Researcher: The target is a DUF1871 family protein from Sphingomonadaceae.

Target sequence: MTELDAIKMLLWKEWDPIGVNDDPNASGEYDAYAEQLYGMLSRGADDDELARHLSWCVTALIGLGADDAHSSSIARKAVAIHLCHARK

Starting nanobody sequence: QVQLQESGGGLVQAGGSLRLSCAASGSSFSLYDMGWYRQAPGKQRELVAHSFASGFIHYADSVKGRFTISRDNAKNTVYLQMNSLKPEDTAVYYCNAILPYSPDGIEAYWGQGTQVTVSS

Predicted structure:
């Protein structure tokens, strides 16, 4: 599984701010957000920066109330995925 | 750049129906994820319905079976048909458009909102 695919799965299964993870036909609907996180991680972003970005996406783009603790949890998992894939 | 204009709100008796419209200006309407959200006084904004560019449609549990989202790409318009209205549906309803892939990243646009009031 590629790093990007793992991040896509993380956002689909666990982040899911719109509430669509019970329908596999919607599995691609967060791919653009996952690609942004992947790019941020590739540039060395840490979990605090990722968490702020995720909360901003929920409030500014999606238009829902942020859950900062949830954003931090997802950000830490994304960093863990990155660190796992970055080692050769 | 997209501008969104909602219409169709108003006062209605419980059990009645309303149809909201959201007209979008600009090109590439078929590429946008379109959504309806609502916000009652003192509450957080919540999702009502979402029509993804992919064709997938999602409804909040509180409105399933009563509300129907649809879109007409030829008219750059998304609709929300609201049936069997309840007083708890009273809110300002907002239209949202998200472009997932643009040269500047993910872009989002919001309408000004239209008031729906359901009296018992």
């Amino acid at each position: 599984m590629t790093e990007l695919d793992a991040i896509k799965m993380l956002l689909w299964k666990e982040w899911d701010p719109i509430g669509v993870n019970d329908d596999p036909n919607a599995s691609g609907e967060y791919d653009a957000y996952a690609e942004q996180l992947y790019g941020m991680l590739s540039r060395g972003a840490d979990d605090d920066e990722l968490a702020r970005h995720l909360s901003w996406c929920v409030t500014a783009l999606i238009g829902l109330g942020a859950d900062d603790a949830h954003s931090s949890s997802i950000a830490r998992k994304a960093v863990a995925i990155h660190l796992c894939h970055a080692r050769k | 750049q997209v501008q969104l204009q909602e219409s169709g709100g108003g006062l209605v008796q419980a059990g009645g129906s309303l149809r909201l419209s959201c007209a979008a200006s600009g090109s590439s309407f078929s590429l946008y994820d379109m959504g309806w959200y609502r916000q009652a006084p003192g509450k957080q904004r919540e999702l009502v319905a979402h029509s993804f560019a992919s064709g997938f449609i999602h409804y909040a549990d509180s409105v399933k079976g009563r509300f129907t989202i649809s879109r007409d790409n030829a008219k750059n318009t998304v609709y929300l048909q609201m049936n069997s209205l309840k007083p708890e549906d009273t809110a300002v309803y907002y239209c949202n458009a998200i472009l997932p892939y643009s040269p500047d990243g993910i872009e989002a646009y919001w309408g000004q909102g239209t008031q729906v009031t359901v009296s018992s």

The structures and binding outcomes here are all computed predictions, not measurements. What does H58F do in the binder's CDR2?

Modeller: The modelled interface improves. His58 hydrogen-bonds to the backbone of target Ile18 and rests against Val20. Phe58 gives up that bond but lies against both residues, suggesting that this hydrophobic loop favors a nonpolar ring. H58F enters the parent sequence, the best so far and the basis for further edits.

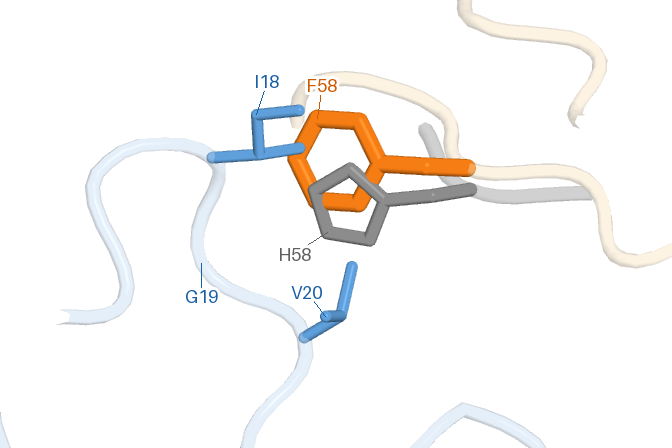
H58F beside target Ile18, Gly19 and Val20, with the old side chain gray, the new one orange and target residues blue. Dashes in these pictures mark polar contacts in a single prediction; a bond that most other predictions lack is treated as absent in the text.

Researcher: What about S28T in CDR1 together with F56Y in CDR2?

Modeller: This pair improves the modelled interface. Binder position 28 has no consistent target contact as either serine or threonine. Tyr56 keeps the phenylalanine's packing against target Val20, Asp23, Asn25 and Ala26, and adds a hydrogen bond to Asp23. That bond is a plausible cause, although the edits are not separated. Both are carried forward.

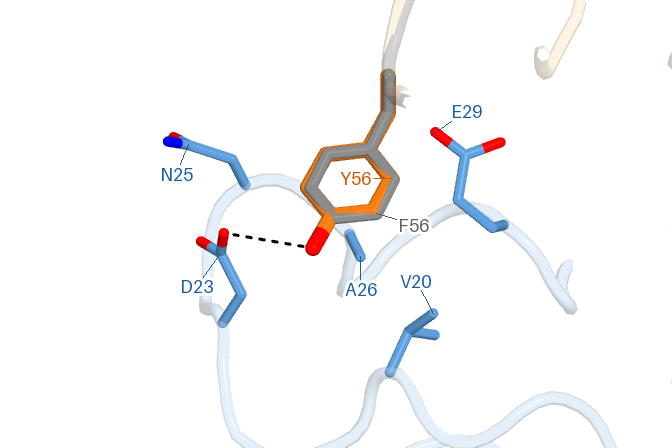
F56Y with target Val20, Asp23, Asn25, Ala26 and Glu29.

Researcher: How does S54R in CDR2 fare?

Modeller: The modelled interface deteriorates. Ser54 hydrogen-bonds to target Glu29, whereas Arg54 only grazes Gly28 and Glu29. Binder Leu47 also loses its contact with target Ile18. Despite its complementary charge, arginine may be too long to pair with the glutamate from here. Ser54 stays.

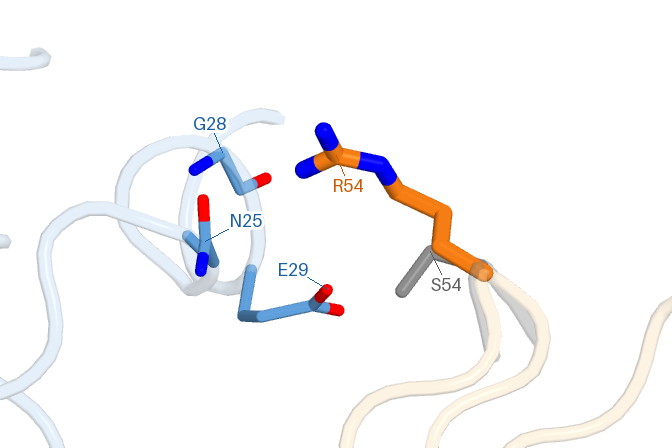
S54R near target Asn25, Gly28 and Glu29.

Researcher: And N96I with Y101F, both in CDR3?

Modeller: The modelled interface deteriorates sharply. In the parent sequence, Asn96 just brushes target Leu61, while Tyr101 sits against target Ala32 and Glu35, hydrogen-bonding to Glu35 and the Ala32 backbone. The new design has no reliable placement on the target. Losing the tyrosine hydroxyl could matter, but so could the isoleucine, and neither edit is kept.

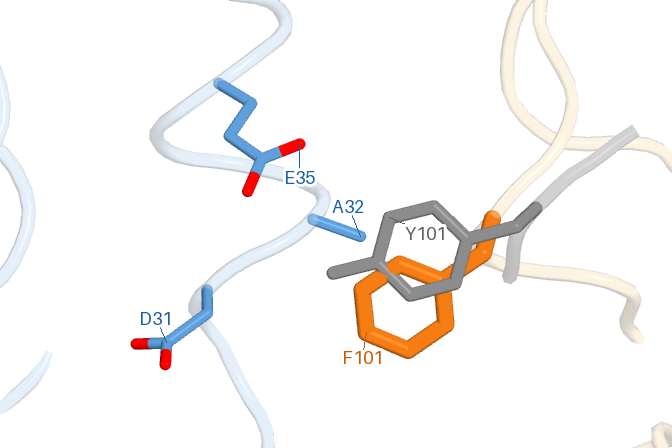
Y101F with target Asp31, Ala32 and Glu35.

Researcher: What happens with Y56D?

Modeller: There is a large deterioration in the modelled interface. Tyr56 spreads across the target loop and bonds to its Asp23. Asp56 retains only the packing against target Ala26 and brings a negative charge close to Asp23 and Glu29. Binder Phe52 gains contact with target Val20, while binder Leu47 loses target Ile18. Repulsion and reduced packing probably both contribute, so the tyrosine remains.

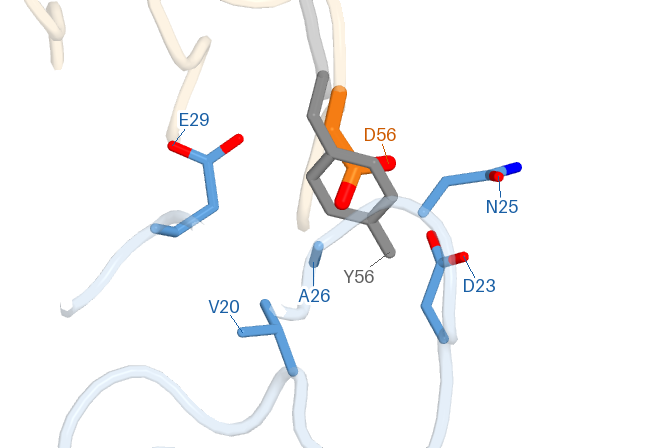
Y56D among target Val20, Asp23, Asn25, Ala26 and Glu29.

Researcher: Suppose the design combines F58Q and N96Y.

Modeller: The modelled interface deteriorates greatly, and both edits are dropped. Glutamine replaces the ring covering target Ile18 and Val20 with a polar group, and tyrosine adds bulk where Asn96 scarcely reaches target Leu61. Either could be harmful, but the binder's position is too uncertain to show new contacts.

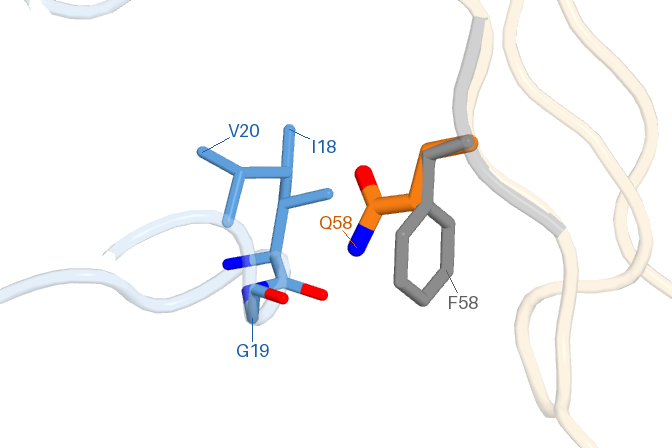
F58Q, overlaid on the parent sequence's pose, beside target Ile18, Gly19 and Val20.

Researcher: What comes of Y56S plus I106W in CDR3?

Modeller: A steep deterioration of the modelled interface follows. Serine lacks the ring that Tyr56 lays on the target loop. Binder Ile106 nestles among target Ala32, Tyr33, Gln36 and Leu61, a helical surface where tryptophan may not fit. No dependable arrangement emerges and the two effects cannot be separated. The parent sequence stands.

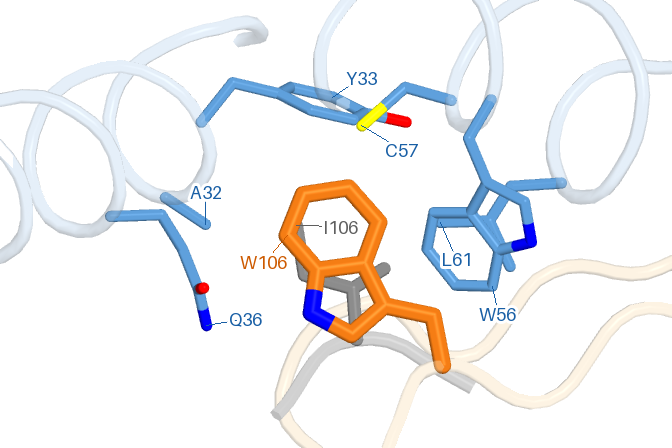
I106W with target Ala32, Tyr33, Gln36, Trp56, Cys57 and Leu61.

Researcher: What does P100V do in CDR3?

Modeller: It makes the modelled interface deteriorate markedly. Proline and valine both only skim target Ala32, but neighboring binder Tyr101 loses its hydrogen bond to the Ala32 backbone. Proline restricts backbone motion, so it may hold CDR3 in a shape that positions the tyrosine. Pro100 is retained.

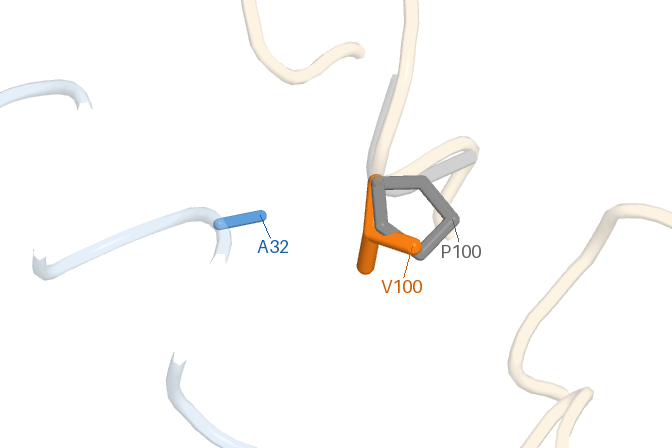
P100V next to target Ala32.

Researcher: How about Y56W with E107Y in CDR3?

Modeller: The modelled interface deteriorates heavily. Tryptophan enlarges the ring at binder position 56 and removes the hydroxyl suited to target Asp23. Binder Glu107 makes only marginal contact with target Leu61, which says little about its replacement. With no trustworthy model of the complex, the cause stays open, and neither edit is adopted.

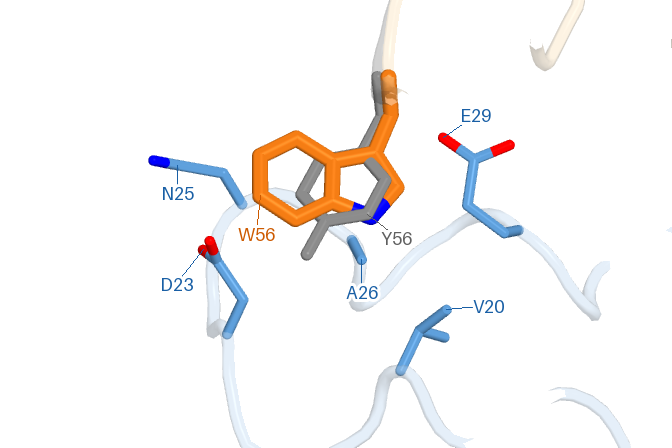
Y56W beside target Val20, Asp23, Asn25, Ala26 and Glu29.

Researcher: And Y56H alone?

Modeller: With histidine, the modelled interface deteriorates. His56 still hydrogen-bonds to target Asp23 and lies against Asp23 and Ala26, but no longer covers Val20 or Asn25. Binder Leu47 also parts from target Ile18. The bond alone appears insufficient without the broader packing of tyrosine, which stays.

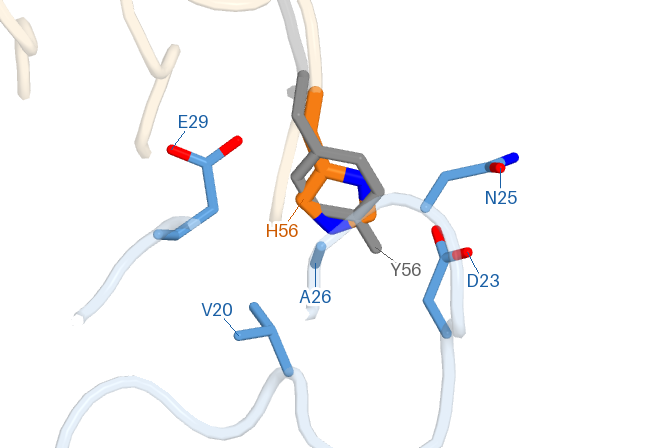
Y56H with target Val20, Asp23, Asn25, Ala26 and Glu29.

Researcher: What is the result of H50F in CDR2?

Modeller: The modelled interface improves. Both His50 and Phe50 rest against target Ile18, and elsewhere binder Trp110 picks up a contact with target Ile62. A nonpolar ring is probably the better partner for isoleucine, as at binder position 58. H50F joins the parent sequence.

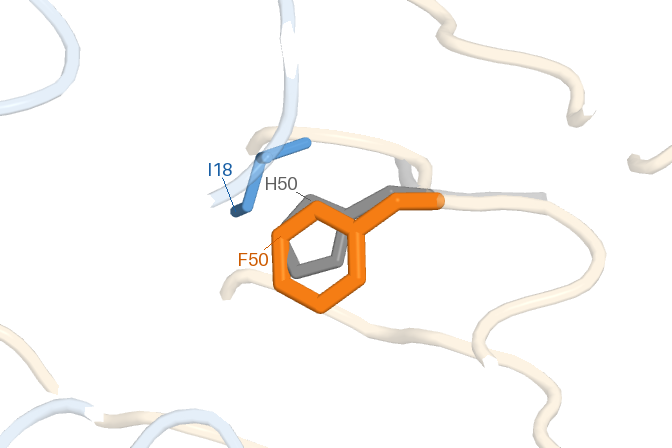
H50F beside target Ile18.

Researcher: What if F52Y in CDR2 accompanies Y56W?

Modeller: The modelled interface deteriorates severely. In the parent sequence, Phe52 lies against target Ile18 and Glu29, and Tyr56 covers the loop around target Asp23. This design docks differently: Tyr52 meets target Met40 and Arg43, hydrogen-bonding to Arg43, while Trp56 meets those residues plus Ala45 and Glu49, bonding to Glu49. The new contacts apparently do not make up for the old ones. Both edits are discarded.

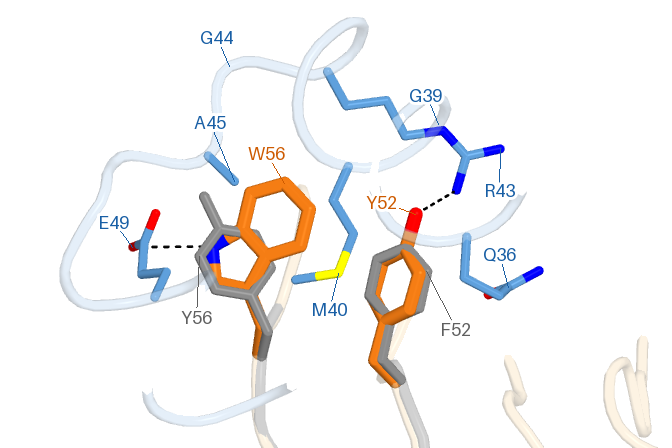
F52Y and Y56W, with the old binder overlaid on the new pose, near target Met40, Arg43, Ala45 and Glu49.

Researcher: How does F52N with N96V turn out?

Modeller: The deterioration in the modelled interface is large. Asparagine removes the aromatic surface facing target Ile18 and Glu29, while valine replaces the binder asparagine that lightly touches target Leu61. The prediction does not settle on a convincing complex, and neither edit can be blamed alone. The parent sequence is unchanged.

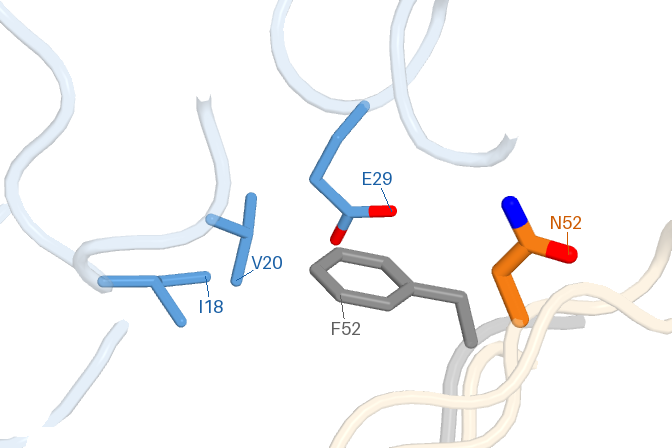
F52N with target Ile18, Val20 and Glu29.

Researcher: What about F52R by itself?

Modeller: The modelled interface deteriorates drastically. Arginine might seem a partner for target Glu29, but Phe52 also covers target Ile18, and a flexible, charged chain is probably a poor substitute there. The new contacts cannot be assigned reliably, and the edit is left out.

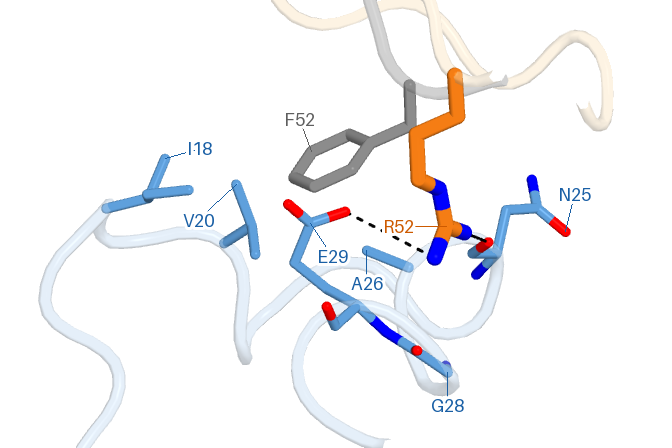
F52R among target Ile18, Val20, Asn25, Ala26, Gly28 and Glu29.

Researcher: And F52Y on its own?

Modeller: Here the modelled interface deteriorates strongly. Only a hydroxyl is added to the ring facing target Ile18 and Glu29, yet the binder's placement becomes uncertain. The site may lack room or a bonding partner for that group, though no contacts confirm this. F52Y is thus harmful in the predictions even without Y56W, and Phe52 stays.

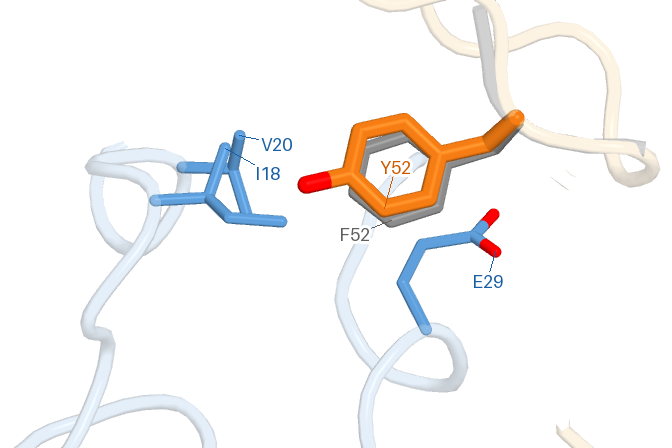
F52Y, overlaid on the parent sequence's pose, with target Ile18, Val20 and Glu29.

Researcher: What does F52L give?

Modeller: The modelled interface deteriorates substantially. Leu52 keeps contact with target Glu29 but loses Ile18. Binder Leu47 also comes away from Ile18, and binder Ser54 and Tyr56 lose their hydrogen bonds to target Glu29 and Asp23, respectively. Hydrophobicity alone seems insufficient, and the flat phenyl ring may seat the surrounding loop. The edit is not kept.

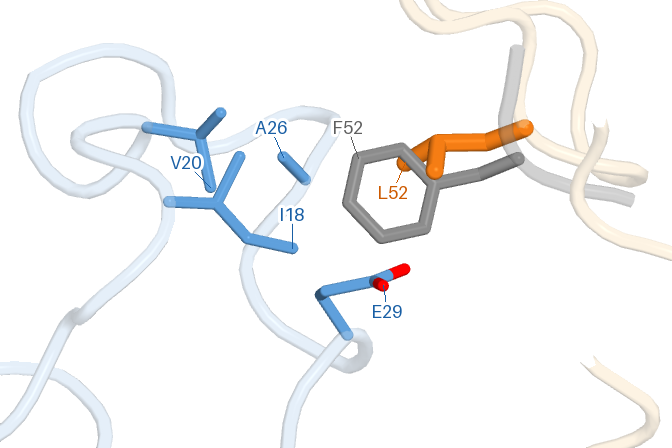
F52L beside target Ile18, Val20, Ala26 and Glu29.

Researcher: Which design is best overall?

Modeller: The one carrying S28T, H50F, F56Y and H58F. Its modelled interface improves greatly on the start and is predicted with confidence.

Final sequence: QVQLQESGGGLVQAGGSLRLSCAASGSTFSLYDMGWYRQAPGKQRELVAFSFASGYIFYADSVKGRFTISRDNAKNTVYLQMNSLKPEDTAVYYCNAILPYSPDGIEAYWGQGTQVTVSS

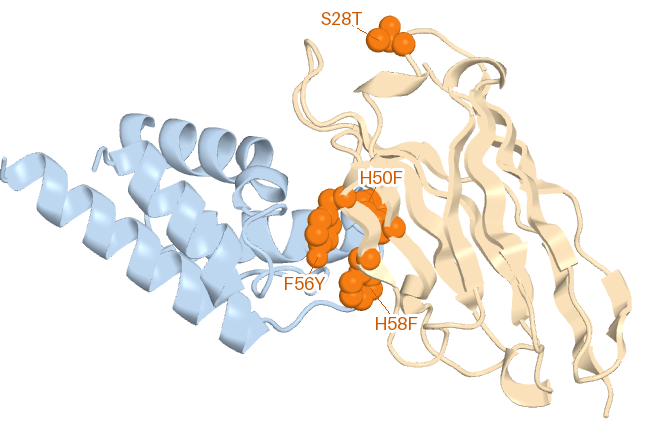
The whole final complex, with the target pale blue, the binder pale orange and the side chains changed by S28T, H50F, F56Y and H58F as orange spheres.

Researcher: What does this target want from a binder?

Modeller: The predictions favor nonpolar cover for target Ile18, supplied by binder Leu47, Phe50, Phe52 and Phe58. Position 52 is particularly demanding, since even tyrosine and leucine fare much worse. Nearby, they favor neutral hydrogen-bond donors for the target's acids: binder Ser54 for Glu29, and binder Tyr56 for Asp23, with its ring spanning the loop.

Along the target's helices, the favored design keeps binder Tyr101 at target Ala32 and Glu35, probably supported by binder Pro100. The binder's aliphatic Ile98, Ile106 and Ala108 cover target Leu61 and Ile62, while framework Tyr37, Arg45 and Trp110 engage target Ile62 to Leu64. No single edit isolates the side chains making these contacts, so their preferences are less certain.

The predictions argue against negative charge or a smaller ring at binder position 56, arginine at 54, and replacing Phe52 or Pro100.